Changing a minibinder against an HNH endonuclease domain protein

The target is an HNH endonuclease domain protein, with this sequence: MLRKFCRCGKIISQELKMCPECQAKYDNRIKTVDNKEAYKRYKANRKDFKEQKFYSSREWIFTRDVVKQRDNGICKLCESKDKLSFVDNVHHIEELKDNWSKRTNMDNLICLCDRCHYYVHKKYKKSIADKKEMQEKLRELLKG

The starting minibinder had this sequence: SKIRRELREILRELNNGYINKKTLEIIAKYLEKLAKKELTEEEQKEFDEAKKELEKKEKALKEADKQ

A model of the two together, with the target as the first chain:
């Protein structure tokens, strides 16, 4: 029967990858990584659950419909560029994660189409200065 | 084409059961703006369909206002 060396120096059968002790250490290391990932998912899911619950709430649905009526169902950013597009998203100018207390504040809500919503989020991600500039522009659009 | 996408969005919105009077006015203004442009044959077909549907909704709104 052919034999080989484990990395730890033990002689093992050739069809094995490692000795039982090294296998146990490897398995324990994998479990530890999985536990860290599970904890990260738990934290992310708890935060996402709060926002998901809000977006399905009667409070949000009522507010969203009122904002859509205020904005006549059109994308305000497209309107400012002399273009017509219809609302796909009622966007929080200050995001839920940054200011929960403004979640139903009409002055913090604006109708955007999908393309403008994507553009706004790109600006939010680019830099803190670009985010603040974009937020101010959106607030100005609400003043008319 | 950008014009065709906008016309298809207008048609979708005109078939929305919750469309209000101000939205109809906005669509009407946009279609008047488009009427001054040279449209492709496909754009013209979609324009004519949007205009027809707009007039249908405007008539229905006027009938509701009488009641």
């Amino acid at each position: 029967m052919l034999r080989k060396f484990c990395r730890c120096g033990k002689i093992i059968s050739q069809e094995l990858k490692m000795c039982p002790e090294c296998q146990a250490k490897y398995d324990n290391r994998i479990k530890t990584v999985d536990n860290k990932e599970a904890y990260k998912r738990y934290k992310a899911n708890r935060k996402d659950f709060k926002e998901q619950k809000f977006y399905s709430s009667r409070e949000w649905i009522f507010t969203r419909d009122v904002v859509k009526q205020r904005d006549n169902g059109i994308c305000k950013l497209c309107e400012s560029k002399d273009k017509l597009s219809f609302v796909d998203n009622v966007h929080h100018i200050e995001e839920l994660k940054d200011n929960w207390s403004k979640r139903t504040n009409m002055d913090n809500l604006i109708c955007l189409c999908d393309r403008c919503h994507y553009y706004v989020h790109k600006k939010y991600k680019k830099s803190i200065a670009d985010k603040k500039e974009m937020q101010e522009k959106l607030r100005e659009l609400l003043k008319g | 084409s950008k014009i065709r996408r906008e016309l298809r969005e207008i048609l979708r919105e005109l078939n929305n059961g919750y469309i209000n009077k101000k939205t109809l006015e906005i669509i009407a203004k946009y279609l008047e703006k488009l009427a001054k442009k040279e449209l492709t044959e496909e754009e013209q077909k979609e324009f004519d369909e949007a205009k027809k549907e707009l007039e249908k909704k405007e008539k229905a709104l006027k009938e509701a206002d009488k009641q």

All structures and binding outcomes described here were predicted by computation, and none was measured.

The first variant was Lys33→Tyr, in the binder's second helix, where the lysine formed a salt bridge with the target's Asp82. It ranked far worse than the parent sequence and could not be placed reliably on the target. Tyrosine has no positive charge to offer an aspartate, so losing the ion pair was a plausible cause.

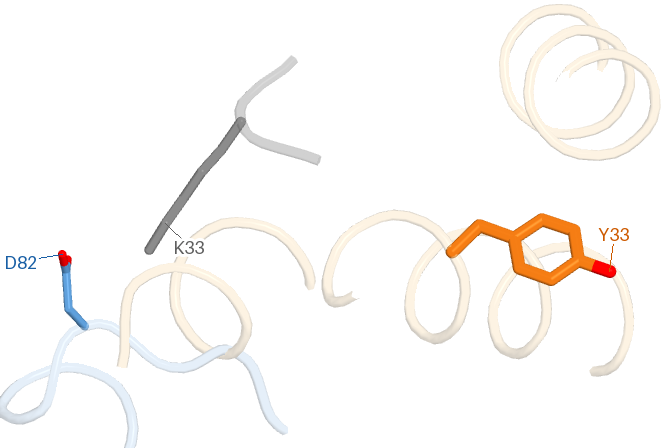
Lys33→Tyr overlaid on the parent's pose near Asp82, with the old side chain gray, the new one orange and target residues blue. The close-ups each come from a single predicted structure, whose polar contacts are dashed; the text goes by what most predictions agree on, which may be fewer bonds.

Arg4→Glu reversed a charge in the first helix, at a position with no consistent target contact. The calculation favored it, and it became the parent sequence. Glu4 made no lasting contact either, and the binder's Glu9 lost a hydrogen bond to the target's Ser85, so the contacts did not explain the gain. The target is rich in lysine and arginine, and a less positive binder may have suited it.

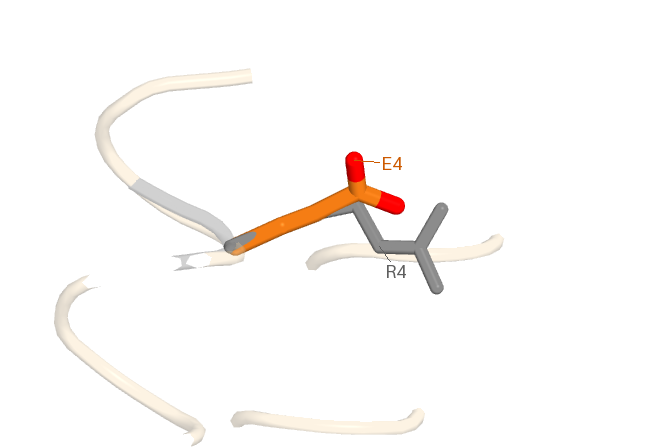
Arg4→Glu, with the old binder overlaid on the new pose and no target residue near enough to draw.

Tyr18→His altered a binder loop residue that rested against the target's Lys68. This variant was predicted to bind more weakly. The pose moved, and His18 kept no regular contact with the target. The smaller, more polar ring was probably a poorer partner for the hydrocarbon stretch of the lysine side chain.

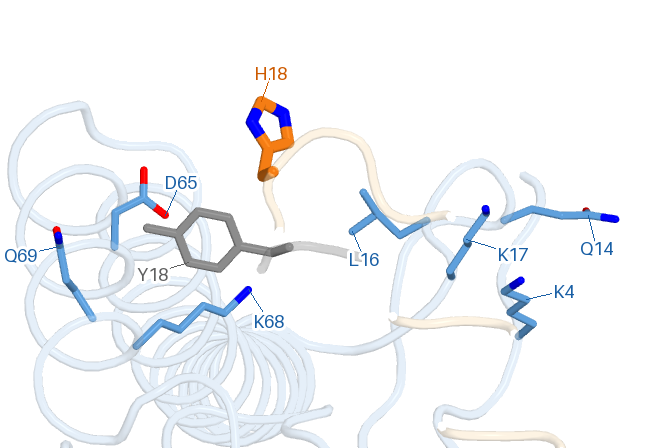
Tyr18→His among target residues including Asp65, Lys68 and Gln69.

Arg5→Glu replaced a first-helix arginine that lay close to a like charge, the target's Arg115. The change was expected to hurt, and Arg5 stayed. Glu5 formed no lasting salt bridge or other target contact, and the binder shifted. Removing an apparent repulsion was therefore not enough, and a more negative binder was not automatically a better one.

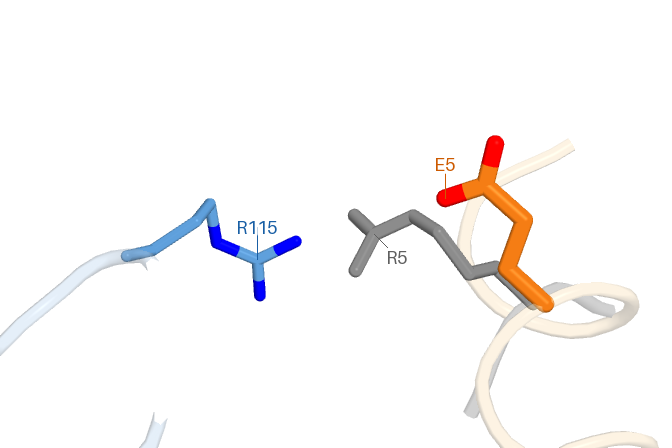
Arg5→Glu beside the target's Arg115.

Lys33→Leu put an aliphatic side chain in place of the lysine paired with the target's Asp82. The calculation strongly disfavored it and found no dependable binding arrangement. Since leucine and tyrosine differ in shape but both lack a charge, the two results suggested that the positive charge mattered here.

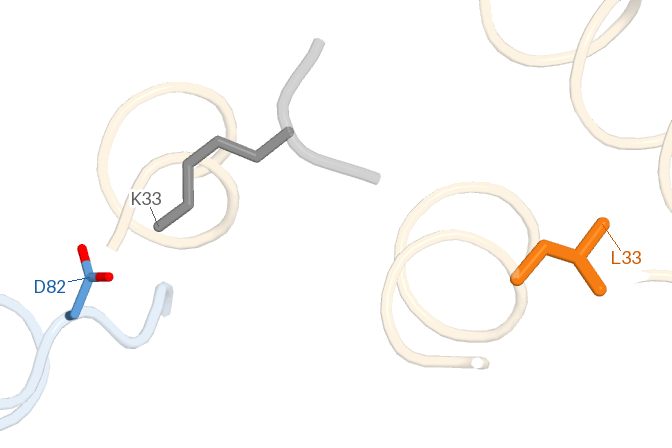
Lys33→Leu overlaid on the parent's pose, with the target's Asp82.

Glu9→Asp shortened an acidic side chain in the first helix that leaned on the target's Phe86. It ranked about level with the parent sequence and was not kept. Asp9 still touched Phe86, although the pose moved, so the extra length of glutamate seemed to matter little.

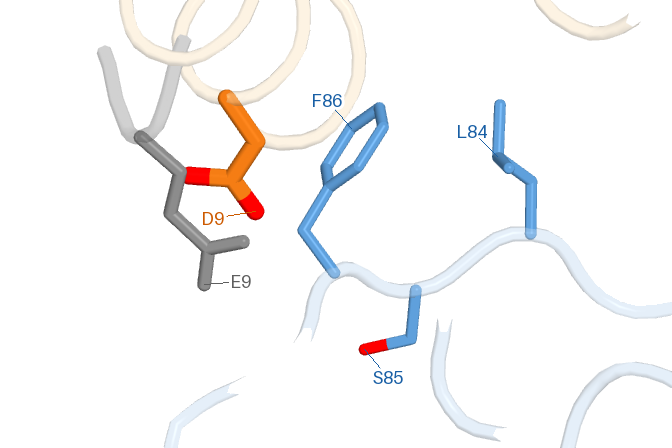
Glu9→Asp next to the target's Leu84, Ser85 and Phe86.

Ile27→Ala trimmed a second-helix residue that also sat against the target's Phe86. This was predicted to destabilize the complex severely, and the binder's position became uncertain. A lone methyl group covers much less of an aromatic ring than isoleucine does, and it may also have left a gap between the binder's own helices.

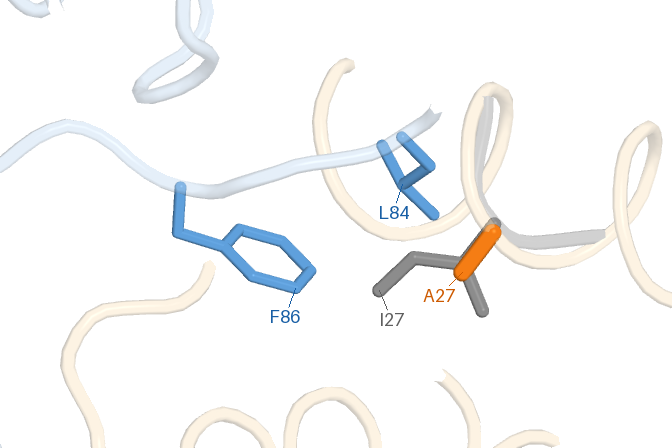
Ile27→Ala overlaid on the parent's pose, near the target's Leu84 and Phe86.

Ala64→Glu added a charge to the third helix, where the alanine had no regular contact with the target. The variant ranked worse. Glu64 found no steady partner, while the hydrogen bond between the binder's Glu9 and the target's Ser85 returned. The contacts did not account for the decline, but that bond was evidently a poor guide to the ranking.

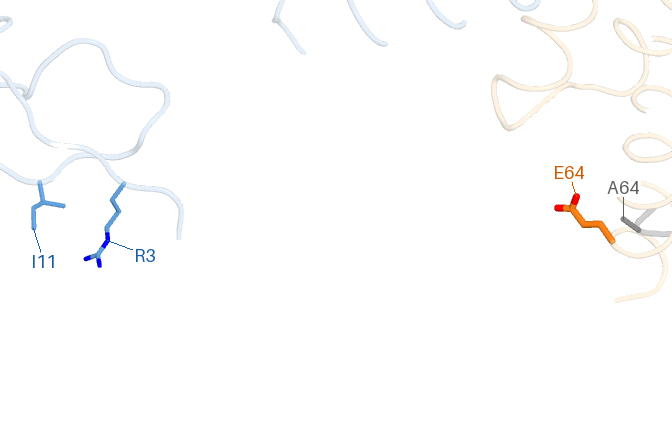
Ala64→Glu with the target's Arg3 and Ile11.

Lys22→His changed a second-helix residue lying against the target's Asn72. It was expected to hurt a great deal, and no trustworthy model of the complex emerged. One possibility is that a rigid ring fitted badly in a space that a flexible lysine could adapt to.

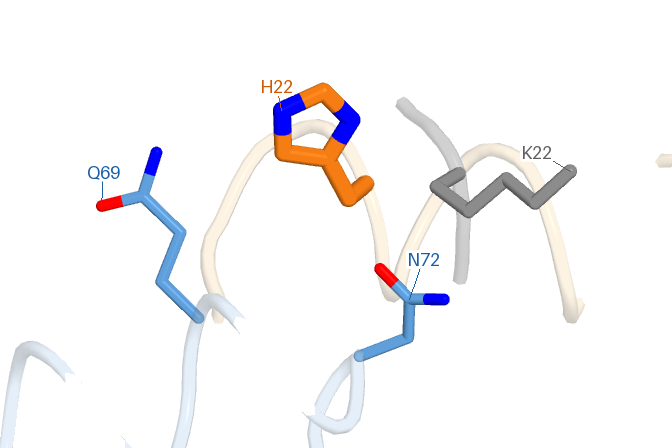
Lys22→His beside the target's Gln69 and Asn72.

Glu13→Asn exchanged a first-helix glutamate touching the target's Phe86 for a shorter, neutral amide. The variant was predicted to bind much more tightly and became the parent sequence, with Glu4 retained. Asn13 stayed against Phe86, and the binder's loop gained contacts, Tyr18 with the target's Gly73 and Asn20 with its Asn72. A neutral group is easier to shield from water than a carboxylate, which may have let the binder settle closer over the aromatic ring and bring its loop in.

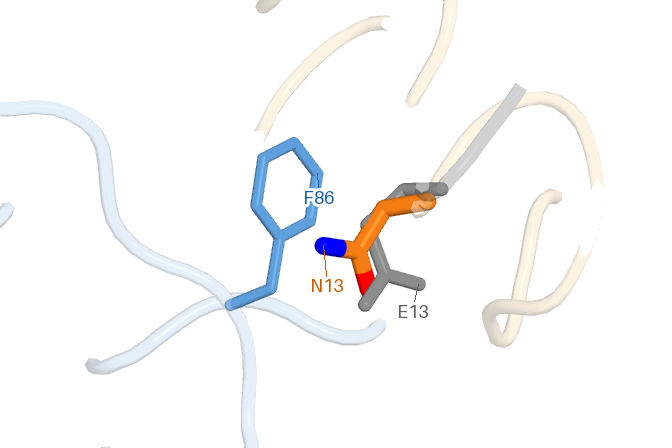
Glu13→Asn at the target's Phe86.

Ile10→Glu placed an acid in the first helix, where isoleucine contacted the target's Leu84 and Phe86. This ranked far below the parent sequence. Glu10 kept Phe86 but lost Leu84, which the binder's Ile27 now touched. The binder's Asn13 also came away from Phe86, and its Asn20 from the target's Asn72. Pushing a charge into this hydrophobic patch probably unsettled the wider interface.

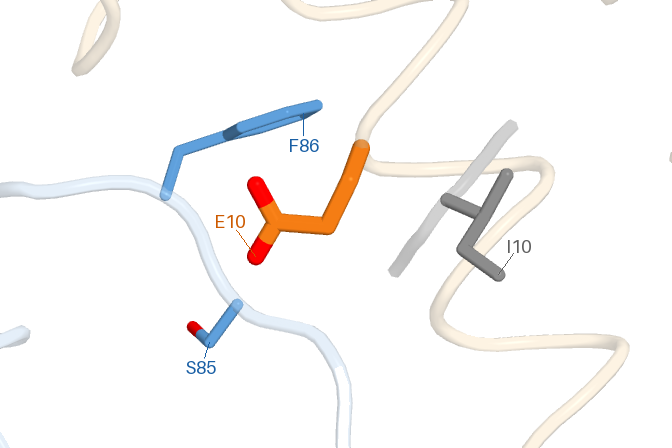
Ile10→Glu near the target's Ser85 and Phe86, with the old binder overlaid on the new pose.

Tyr30→Ser removed a second-helix aromatic ring that lay against the target's Leu84. The change was strongly disfavored by the calculation, which left the binding mode unresolved. Serine retains a hydroxyl but has neither the reach nor the nonpolar surface of tyrosine, so it probably left the leucine poorly covered.

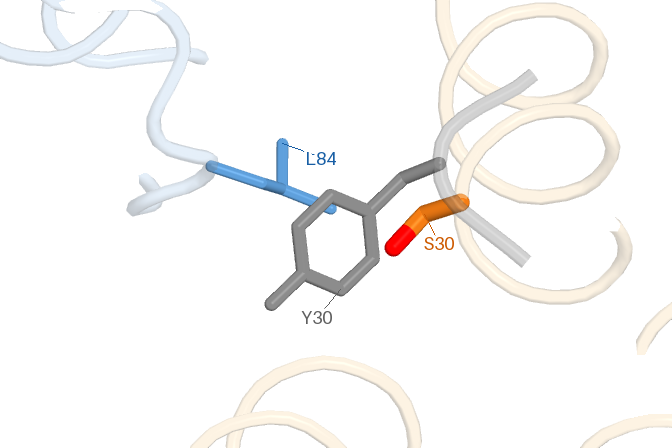
Tyr30→Ser beside the target's Leu84.

Tyr18→Phe took the hydroxyl off the loop residue, which by now contacted the target's Lys68, Gln69, Asn72 and Gly73. It was predicted to stabilize the complex and joined Glu4 and Asn13 in the parent sequence. Phe18 touched the same residues in a shifted pose. The ring appeared to be the useful part, and dropping the hydroxyl may have spared the cost of partly burying a polar group.

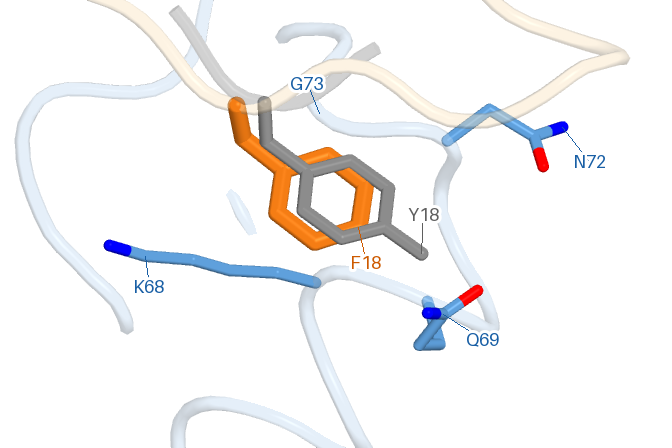
Tyr18→Phe against the target's Lys68, Gln69, Asn72 and Gly73.

Phe18→Leu then swapped the ring covering those same target residues for a branched aliphatic group. The predicted binding was much weaker, so Phe18 remained. Leu18 reached only Lys68. Taken with the histidine result, this suggested that the site needed a broad, flat and largely nonpolar face, and that neither hydrophobicity nor a ring alone would do.

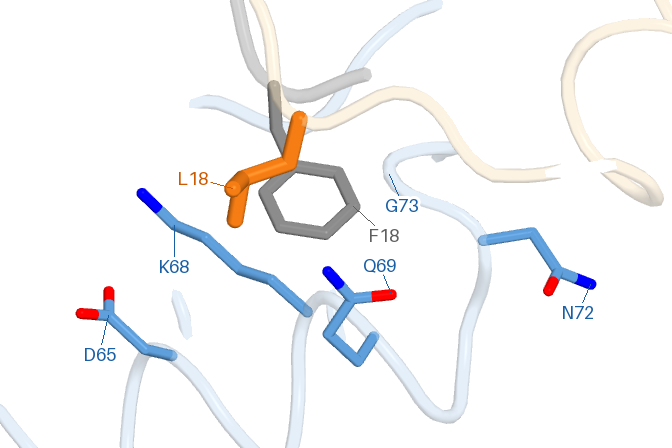
Phe18→Leu with the target's Asp65, Lys68, Gln69, Asn72 and Gly73.

Thr23→Ile replaced a second-helix threonine that hydrogen-bonded to the backbone of the target's Asn72. This variant ranked far worse. Ile23 touched the target's Phe86 instead, as did the binder's Glu9. Meanwhile the binder's Asn20 lost its hold on the target, including hydrogen bonds to Asn72 and the Gln69 backbone. Isoleucine shares threonine's branching but lacks its hydroxyl, and the new hydrophobic contact apparently could not repay the loss of this polar network.

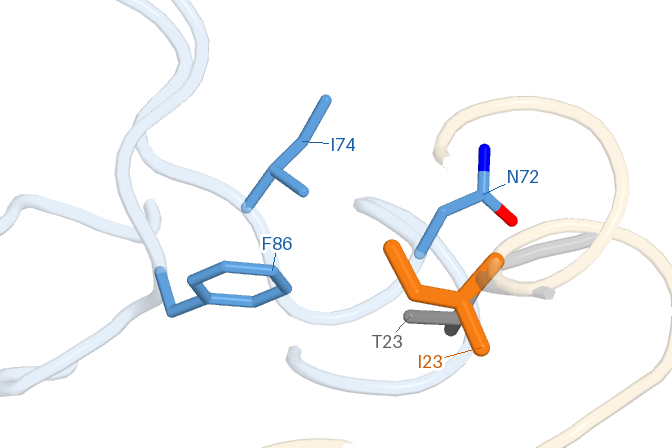
Thr23→Ile among the target's Asn72, Ile74 and Phe86.

Ala60→Glu introduced an acid at a third-helix position that did not engage the target. The ranking was essentially unchanged, and the alanine was retained. The pose shifted, but Glu60 also stayed clear of the target, which probably left the new charge with little to influence.

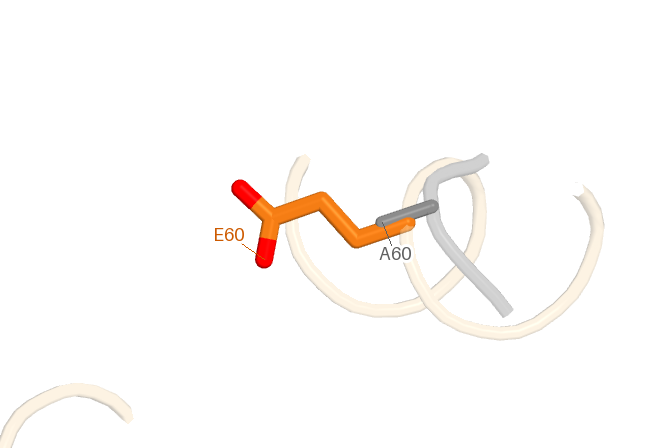
Ala60→Glu, with no target residue close enough to appear.

Lys22→Ala cut back the second-helix lysine that rested on the target's Asn72. The calculation treated it as about neutral, and it was not carried forward. Ala22 still touched Asn72, suggesting that the part of the side chain nearest the backbone was enough. The earlier trouble with histidine therefore seemed more likely to come from adding its ring than from losing the lysine's charge.

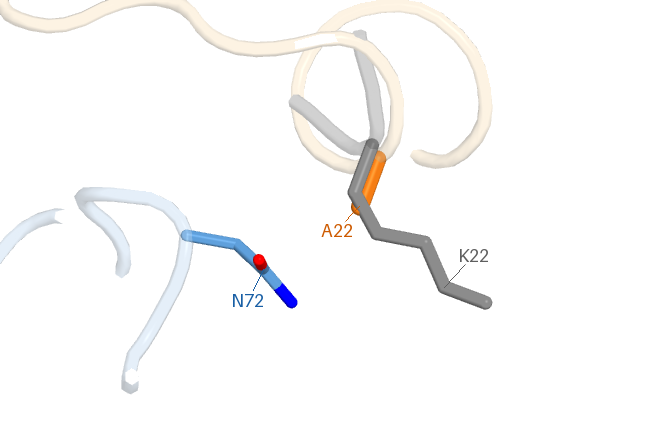
Lys22→Ala next to the target's Asn72.

Ile27→Gln put a polar amide where the second helix met the target's Phe86. It was predicted to destabilize the complex greatly, with no convincing placement for the binder. Alanine had been nonpolar but small, whereas glutamine was sizeable but polar, so the position appeared to need both bulk and hydrophobicity.

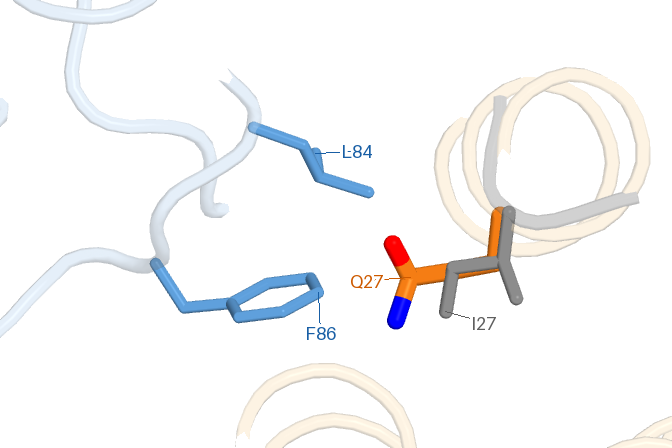
Ile27→Gln overlaid on the parent's pose, near the target's Leu84 and Phe86.

Glu9→Asp was tried again in the current parent sequence, where the glutamate only grazed the target's Leu84, Ser85 and Phe86. Once more it ranked about the same and was not adopted. Asp9 just brushed Phe86, consistent with a position at the rim of the interface where either acid would serve.

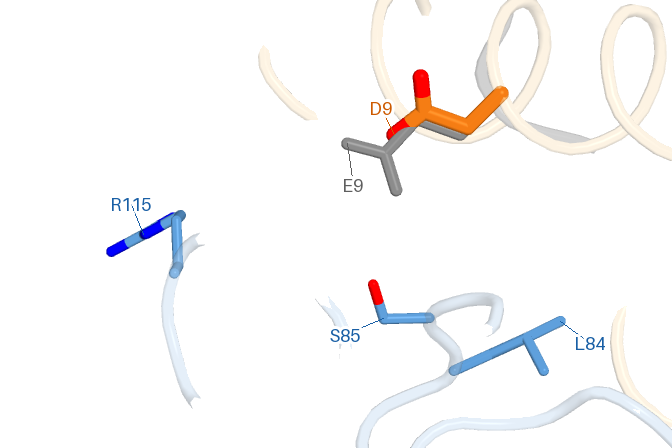
Glu9→Asp with the target's Leu84, Ser85 and Arg115.

The best design overall carried Arg4→Glu + Glu13→Asn + Tyr18→Phe. It ranked far better than the starting minibinder, and its interface was predicted with confidence.

Its sequence was: SKIERELREILRNLNNGFINKKTLEIIAKYLEKLAKKELTEEEQKEFDEAKKELEKKEKALKEADKQ

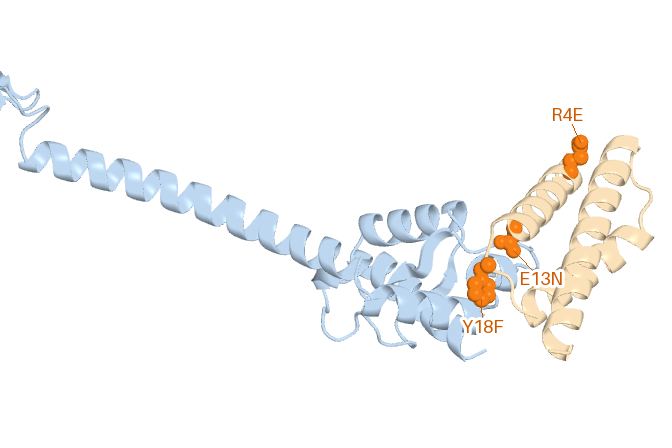
The final complex, with the target pale blue, the binder pale orange and the side chains that differ from the start as orange spheres.

For this target, the predictions favored a binder that covered the hydrophobic loop residues Leu84 and Phe86 with substantial, largely nonpolar side chains, supplied by the binder's Ile10, Ile27 and Tyr30. The binder's Ile26 met the target's Ile74, though it was never varied. At binder position 13, beside Phe86, a short neutral amide was much preferred to glutamate.

Around the target's Lys68, Gln69, Asn72 and Gly73, the predictions favored a phenyl ring at binder position 18, ahead of tyrosine and with histidine and leucine both disfavored. They also favored keeping the hydroxyl of the binder's Thr23 for the Asn72 backbone, next to the hydrogen bonds from the binder's Asn20 to Asn72 and the Gln69 backbone. Binder position 22 accepted lysine or alanine, but not histidine.

The changes to avoid, by these calculations, were shrinking the hydrophobic anchors or making them polar, and giving up the polar network for extra nonpolar contact. Lys33 was also best left alone, although its salt bridge to the target's Asp82 was not among the final design's main contacts. Added acids had to be judged site by site: glutamate was favored at binder position 4, neutral at 60, and disfavored at 5, 64 and especially 10.